On one face of this small target, a phenylalanine sits in a loop with its aromatic ring open to whatever docks there. It is greasy, broad and flat, and polar groups lie close by. A binder here has to cover the ring without leaving its charged and polar neighbors unsatisfied. The target is the molybdopterin synthase sulfur carrier subunit from Nitrospirota, a member of the family whose C-terminal tail carries sulfur for molybdenum cofactor synthesis.

Target sequence: MITIKLFALLRDREGAGTLAVTTQAGRVDELLAQIAREYPSLAELITHGSLLVSVNQEFATKESAVRDGDEVALMPPFSGG

The phenylalanine is F59. Around it lie L52 and M75 on strands, Q57 and E58 in the same loop, and P76, P77 and F78 further along the chain. A second patch, around F7, A8 and R11, adds a positive charge.

The starting point was a 77-residue minibinder that meets the target with its first two helices.

Starting binder sequence: MSRERRREVLRKLAEIVVQADHAEDPEEQYDMIDLVFKIMERYGIDLDEVLEFMRENGFEVSESLIEKLYEVRAARQ

Modelled complex:
């Protein structure tokens, strides 16, 4: 099980700050694809956005590994600089 | 960690701080701030370094959020 922390617009759209996701995904991109399928409110942001992702308090990319028990934080992109 | 990578981490931290400044829900704001401090600890980055980076690179942050960041740092010791 992976704990997903949702922030900003993601949190607002889902109406929850935390998700518990049971998954066989081994990578961030696979995990995000599963979340988009299971949580339609987040799908557009996940599919079209460049999310800021952390895994266990380290910034991650879509190719980063994920494992059972990880904590993953998702935040929408910030382009305003 | 290289200088280039450290600057990339600082930029991402700055983005989280800006989003925390715009959070309307105090619990969400606290969770964002908590995440910022946990990431800083993981990378060995001090709050002053983040704030200096933000000033140098045009990231705007309210004085009230800056005060809250220092209060949280003090509480974490």
């Amino acid at each position: 099980m992976i704990t997903i922390k949702l922030f900003a617009l993601l949190r607002d759209r889902e109406g929850a700050g935390t998700l518990a996701v049971t998954t066989q995904a081994g990578r961030v991109d696979e995990l995000l694809a599963q979340i988009a399928r299971e949580y339609p409110s987040l799908a557009e942001l996940i599919t079209h956005g460049s999310l800021l992702v952390s895994v266990n308090q380290e910034f991650a990319t879509k190719e980063s590994a994920v494992r059972d028990g990880d904590e993953v934080a998702l935040m929408p992109p910030f382009s305003g600089g | 960690m290289s200088r280039e990578r450290r600057r990339e981490v600082l930029r991402k931290l700055a983005e989280i701080v800006v989003q925390a400044d715009h959070a309307e829900d105090p619990e969400e704001q606290y969770d964002m701030i908590d995440l910022v401090f946990k990431i800083m600890e993981r990378y060995g980055i001090d709050l002053d370094e983040v704030l200096e980076f933000m000033r140098e690179n045009g990231f705007e942050v309210s004085e009230s959020l800056i005060e809250k960041l220092y209060e949280v740092r003090a509480a974490r010791q």

In helix 1, V9, K12, L13 and I16 of the binder covered the target's F59, while E15 and V18 reached F78. In helix 2, D31, M32 and L35 lay against F7, and R42 and Y43 handled E58 and F59. All mutations below are in the binder. Structures and binding effects alike are computed estimates, and none has been tested in the laboratory.

The first candidate carried D31E. D31, in helix 2, touched the target's F7 and formed a salt bridge with its R11. The predicted effect was positive, and D31E joined the current lead. E31 kept both contacts, M32 gained one with M75, and D25 lost its salt bridge with R11. A plausible reason is that the longer acid keeps the needed negative charge while adding some reach.

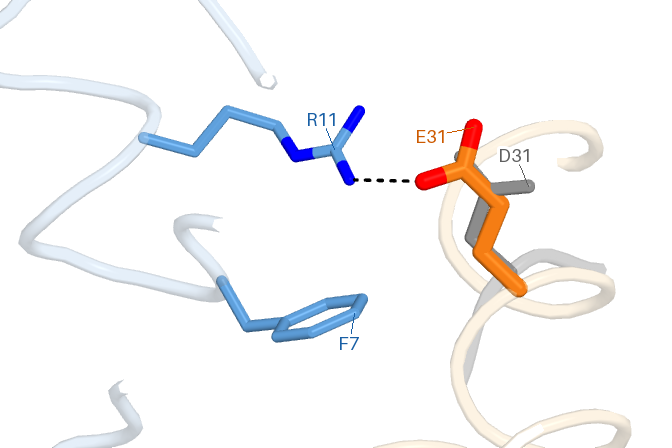
D31E in the binder, with the old side chain in gray, the new one in orange, and the target's F7 and R11 in blue. Only one of the repeated predictions is pictured each time, with dashes for its possible hydrogen bonds; the description keeps to bonds found in a majority of the models.

Next came H22R, near the end of helix 1, where H22 had no lasting contact with the target. The predicted effect was neutral, so the lead stood. R22 found no steady partner either, which fits the lack of change.

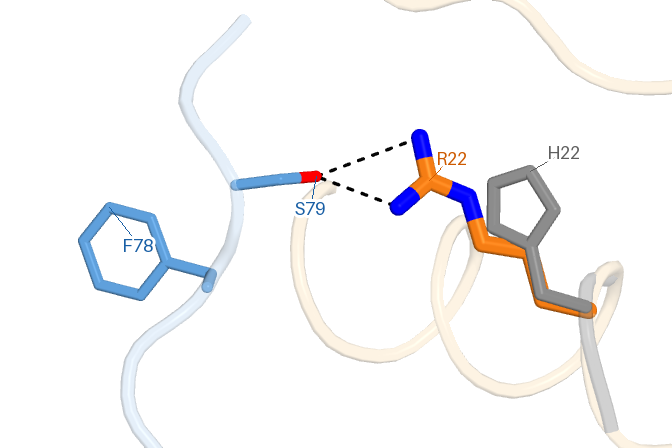
H22R in the binder, near the target's F78 and S79.

E15M replaced a helix 1 acid that lay against the target's F78. This candidate was expected to bind about as well as the lead, which was kept. M15 turned to L52 and P77 instead, so one set of contacts was probably exchanged for another of similar value.

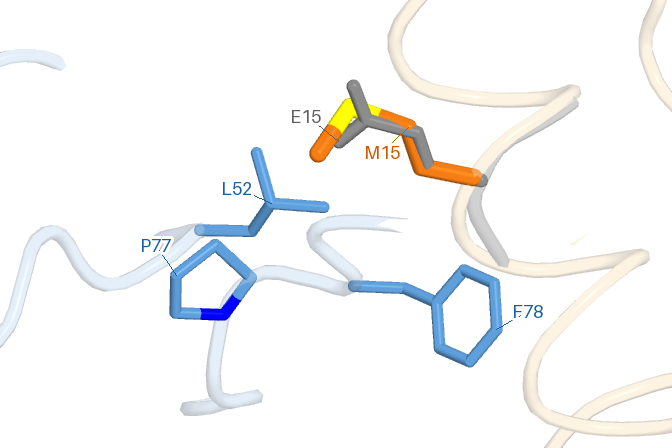
E15M in the binder, with the target's L52, P77 and F78.

Another candidate combined K12G, H22R and M32L. K12 covered L52 and F59, H22 touched nothing steadily, and M32 in helix 2 lay against F7, A8 and M75. Together they had no clear predicted effect, and none was adopted. G12 only grazed its old partners, R22 now reached F78, and L32 kept F7 alone. Gains and losses may have offset each other, but the combination cannot show which mattered.

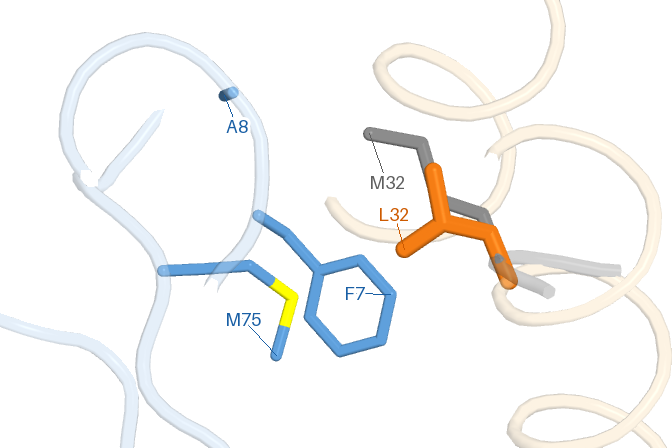
M32L, one of three mutations in this candidate, with the target's F7, A8 and M75.

M32L was then tried alone, against the same three target residues. Again the prediction barely moved, and the lead kept its methionine. L32 held on to F7 but not A8 or M75, while L35 picked up M75. E28 lost a salt bridge with R11 but also moved out of an unfavorable approach to the target's D12, a mixed exchange consistent with a neutral result.

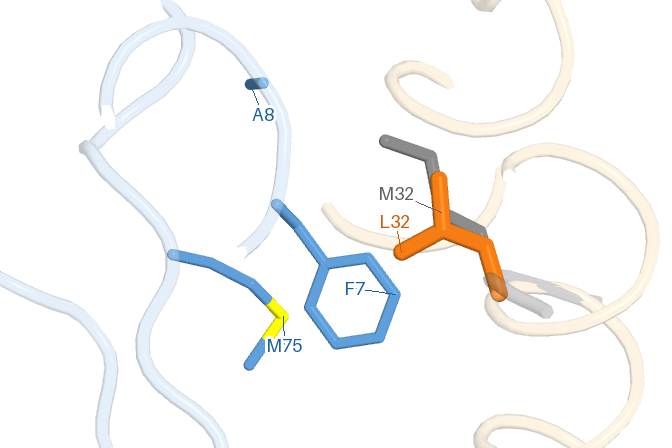
M32L as a single mutation, with the target's F7, A8 and M75.

R5F, K38M and Y43F were introduced together. R5 only brushed F59, K38 rested on Q57, and Y43 touched E58 and hydrogen-bonded to the backbone of F59. The predicted effect was strongly negative, and the lead was unchanged. The model no longer gave a trustworthy docking, so there are no new contacts to interpret. All three changes removed polar groups, but their separate effects are unknown.

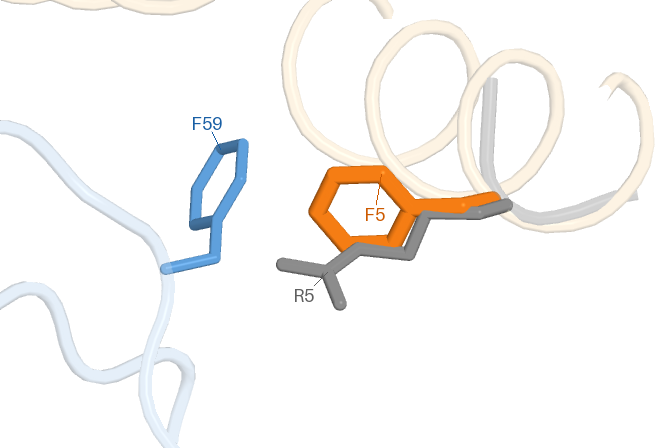
R5F, laid onto the earlier design's pose, with the target's F59.

The following candidate joined Q19H, H22R and I45V. Q19, in helix 1, lay against M75 and hydrogen-bonded to the backbone of P76; H22 and the loop residue I45 had no steady contact. This was expected to be a stronger binder, and all three mutations entered the lead. H19 kept both interactions and added P76 and F78, and R22 also reached F78, although M32 lost A8 and M75. The flat aromatic ring of histidine probably suits this greasy patch, but the three changes were not separated here.

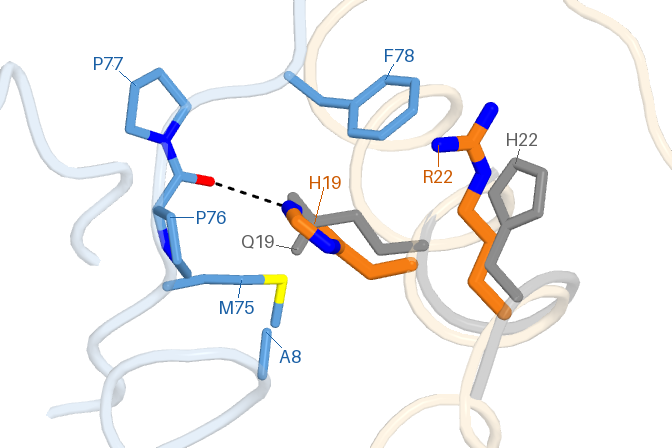
Q19H and H22R in the binder, with the target's A8, M75, P76, P77 and F78.

M32L now returned in the new background, where M32 touched only F7. This time the predicted effect was positive, and L32 was carried forward. It kept F7 and regained M75, while D25 recovered its salt bridge with R11. The same mutation had been neutral before, so its value seems to depend on the surrounding contacts.

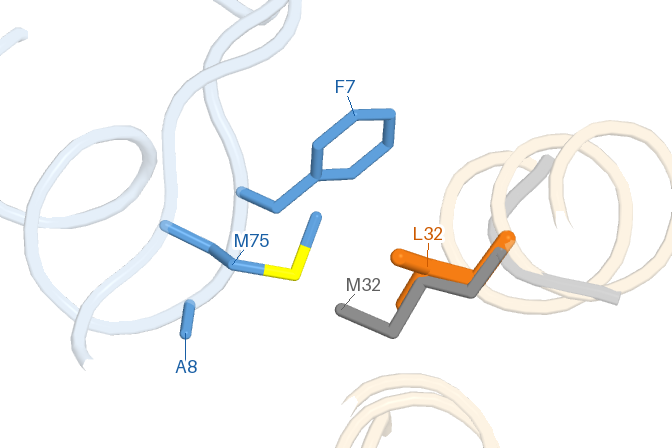
M32L in the updated binder, with the target's F7, A8 and M75.

R22M tested the arginine lying against F78. The change was predicted to be neutral, and R22 stayed. M22 covered the same phenylalanine, suggesting that a positive charge is not essential to this contact.

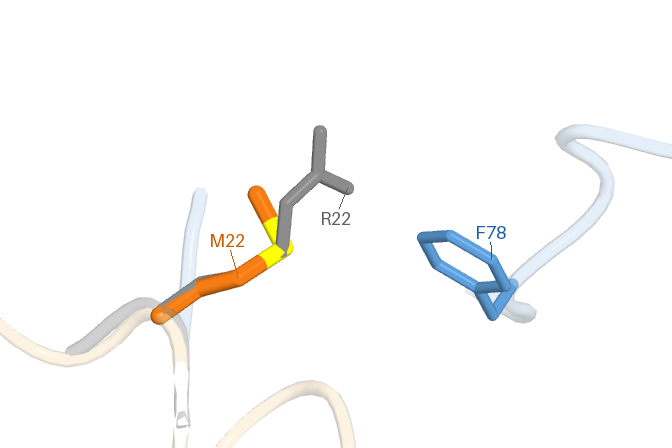
R22M in the binder, with the target's F78.

R42K addressed the salt bridge between R42, in helix 2, and the target's E58. No meaningful difference was predicted, so arginine remained. K42 lost the salt bridge but still touched E58, added Q57, and hydrogen-bonded to the backbone of N56, which may have compensated.

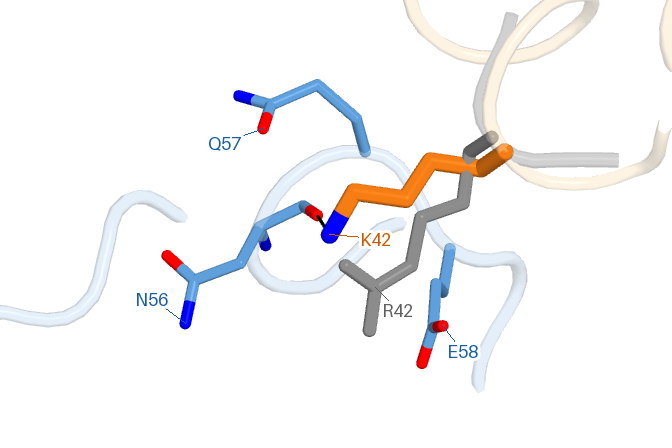
R42K in the binder, with the target's N56, Q57 and E58.

V9W enlarged a helix 1 residue that sat against F59. It was expected to be a weaker binder, and valine was retained. W9 still touched F59, so the contacts do not explain the loss; the much larger side chain may simply fit poorly.

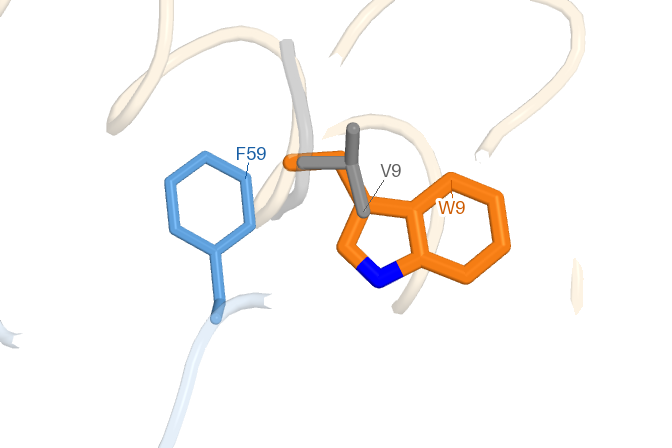
V9W in the binder, with the target's F59.

K12Y, E15W and K38Q came as a set. K12 touched L52 and F59; E15 touched L52, P77 and F78 and hydrogen-bonded to the backbone of F78; K38 lay on Q57. The predicted effect was strongly negative, and the lead was left alone. Y12 kept its partners and Q38 gained a hydrogen bond to Q57, but W15 lost L52 and the hydrogen bond. H19 also lost A8, and D25 its salt bridge with R11. Those losses may contribute, though no single mutation can be blamed.

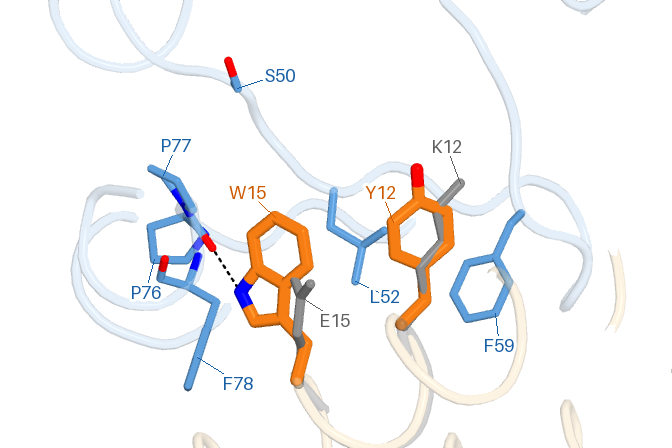
K12Y and E15W in the binder, with the target's S50, L52, F59, P76, P77 and F78.

I16T, E28L and L35V altered the middle of the interface. I16 covered L52, F59 and M75; E28 touched F7 and R11 and hydrogen-bonded to the backbone of A8; L35 made only light contacts. This candidate was expected to be a much weaker binder and was dropped. Its docking could not be modeled with confidence. Losing greasy surface at I16 and charge at E28 could both hurt, but the set does not separate them.

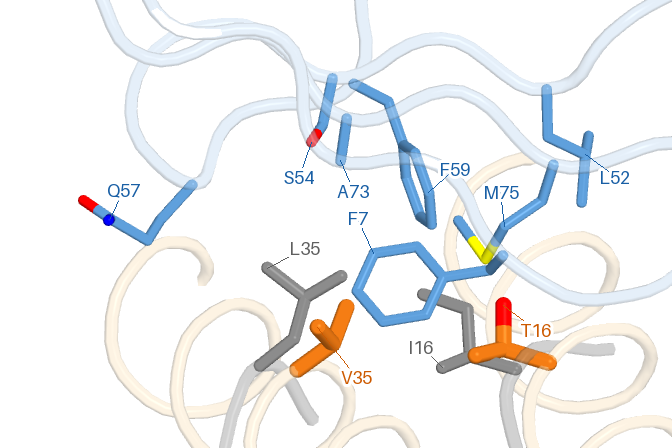
I16T and L35V in the binder, with the target's F7, L52, S54, Q57, F59, A73 and M75.

R22I put a branched, uncharged side chain where R22 met F78. The predicted effect was negligible, and the lead did not change. I22 lost that contact and H19 lost A8, while E31 gained a salt bridge with K5, perhaps balancing the account.

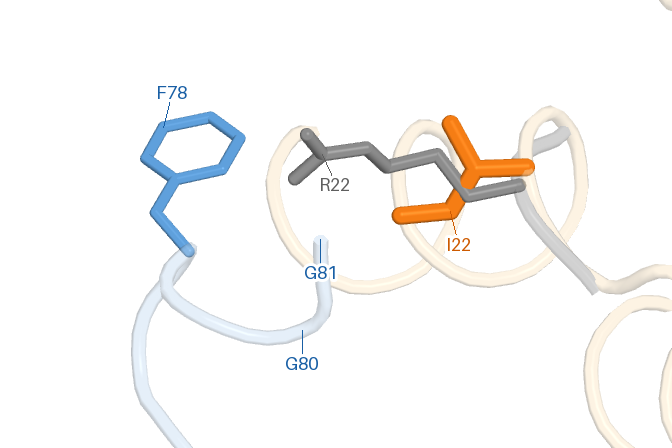
R22I in the binder, with the target's F78, G80 and G81.

E27D shortened a helix 2 acid that only skimmed R11. The prediction stayed level, and E27 was kept. D27 made no steady contact, so there was little to lose.

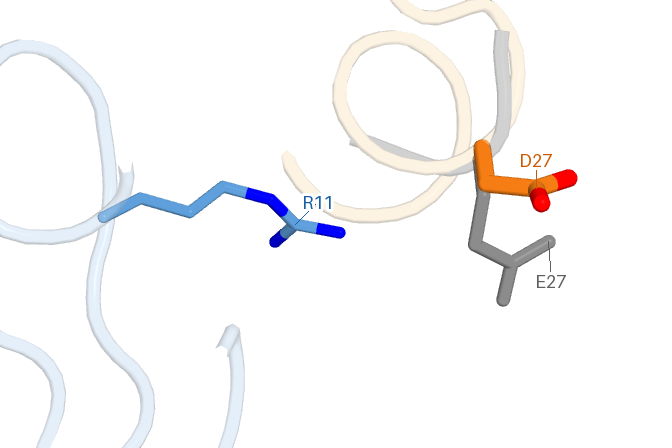
E27D in the binder, with the target's R11.

I16M changed the residue covering L52, F59 and M75. It was expected to match the lead without surpassing it, so isoleucine stayed. M16 kept F59 and M75 but gave up L52, and E28 came near the like-charged D12. Keeping a greasy side chain probably preserved most of the contact.

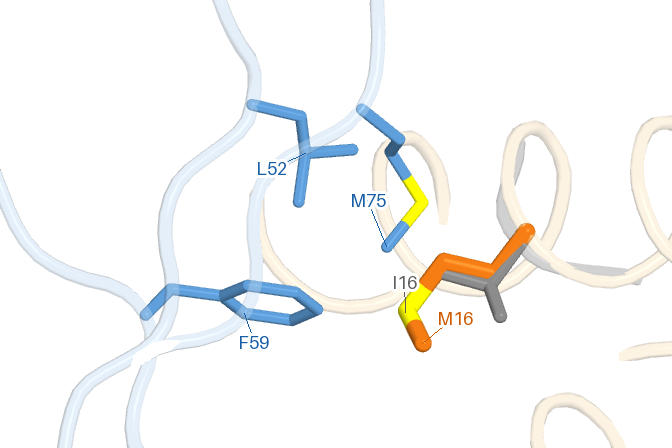
I16M in the binder, with the target's L52, F59 and M75.

R22K kept the positive charge at the position facing F78. Once more the predicted effect was neutral, and R22 remained. K22 had no steady contact, which suggests that touching F78 from here contributes little.

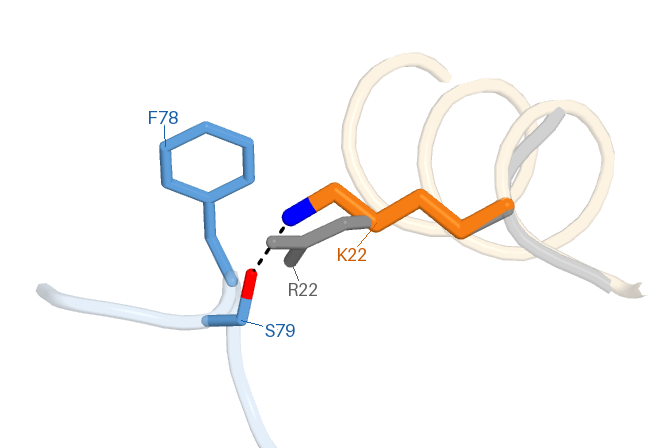
R22K in the binder, with the target's F78 and S79.

Y43R replaced the helix 2 tyrosine that touched E58 and F59 and hydrogen-bonded to the backbone of F59. The predicted effect was negative, and tyrosine was retained. R43 formed a salt bridge with E58, but R42 lost its own, and both of Y43's interactions with F59 disappeared. A charge probably cannot replace the aromatic ring here.

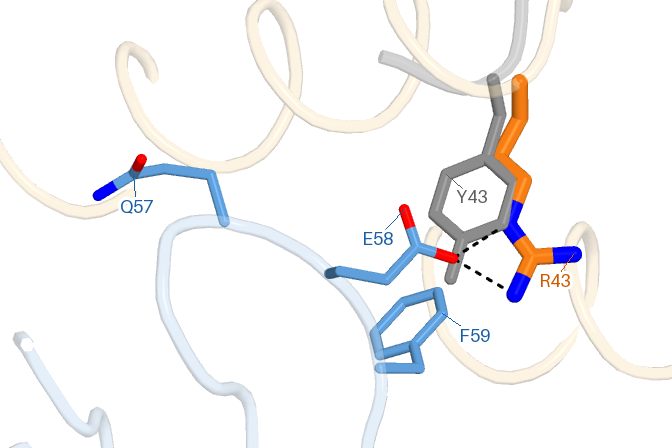
Y43R in the binder, with the target's Q57, E58 and F59.

F59D concerned the binder's own F59, a loop residue that just grazed the target's F78. The predicted effect was flat, and the mutation was not adopted. D59 made no steady contact, consistent with a marginal role for the original residue.

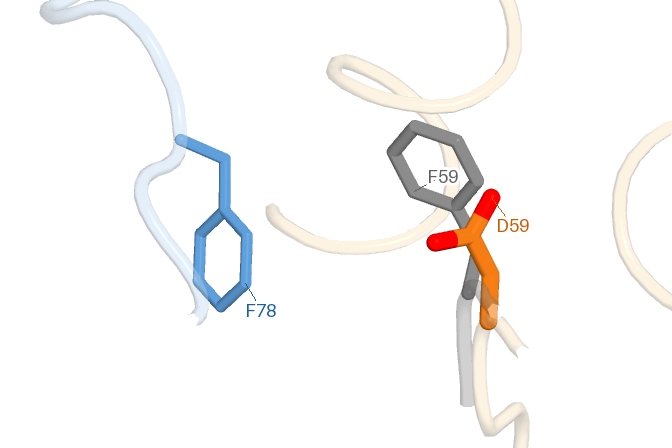
F59D in the binder, with the target's F78.

That was the last candidate. The best design is therefore the starting binder with D31E, Q19H, H22R, I45V and M32L, and it is predicted to bind far better than the start.

Final binder sequence: MSRERRREVLRKLAEIVVHADRAEDPEEQYELIDLVFKIMERYGVDLDEVLEFMRENGFEVSESLIEKLYEVRAARQ

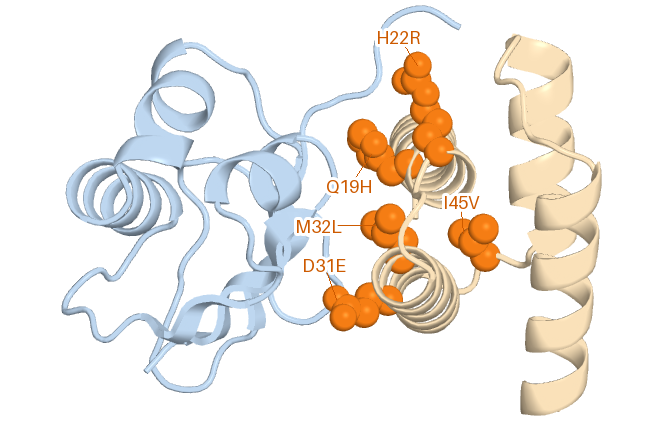
The whole final complex, with the target in pale blue, the binder in pale orange, and the side chains that differ from the start as orange spheres.

For this target, the predictions favor a greasy, well-fitted cover over F59. V9, L13, I16 and I39 supply it. Methionine was tolerated at 16, while tryptophan at 9 was unfavorable, so more bulk is not automatically better. Y43 adds an aromatic ring and a hydrogen bond, and arginine did not replace it well.

Around F7 and R11, the favored pattern is an acid beside a greasy residue: E31 for the charge, L32 for F7 and M75. Leucine at 32 helped only in the later background, so it is worth retesting such swaps as a design changes. E28 also serves this patch, though its loss was tested only within a set.

Near M75 and P76, histidine at 19 looks promising, but it arrived with two other mutations. At 42, either arginine or lysine appears able to serve the E58 region. Position 22 is permissive: arginine, methionine, isoleucine and lysine all came out about level.

The predictions advise against trading Y43 for a charge or crowding V9. They also urge caution about changing several contact residues at once: the sets that included Y43F, E15W or I16T all fared much worse, without revealing which change was responsible.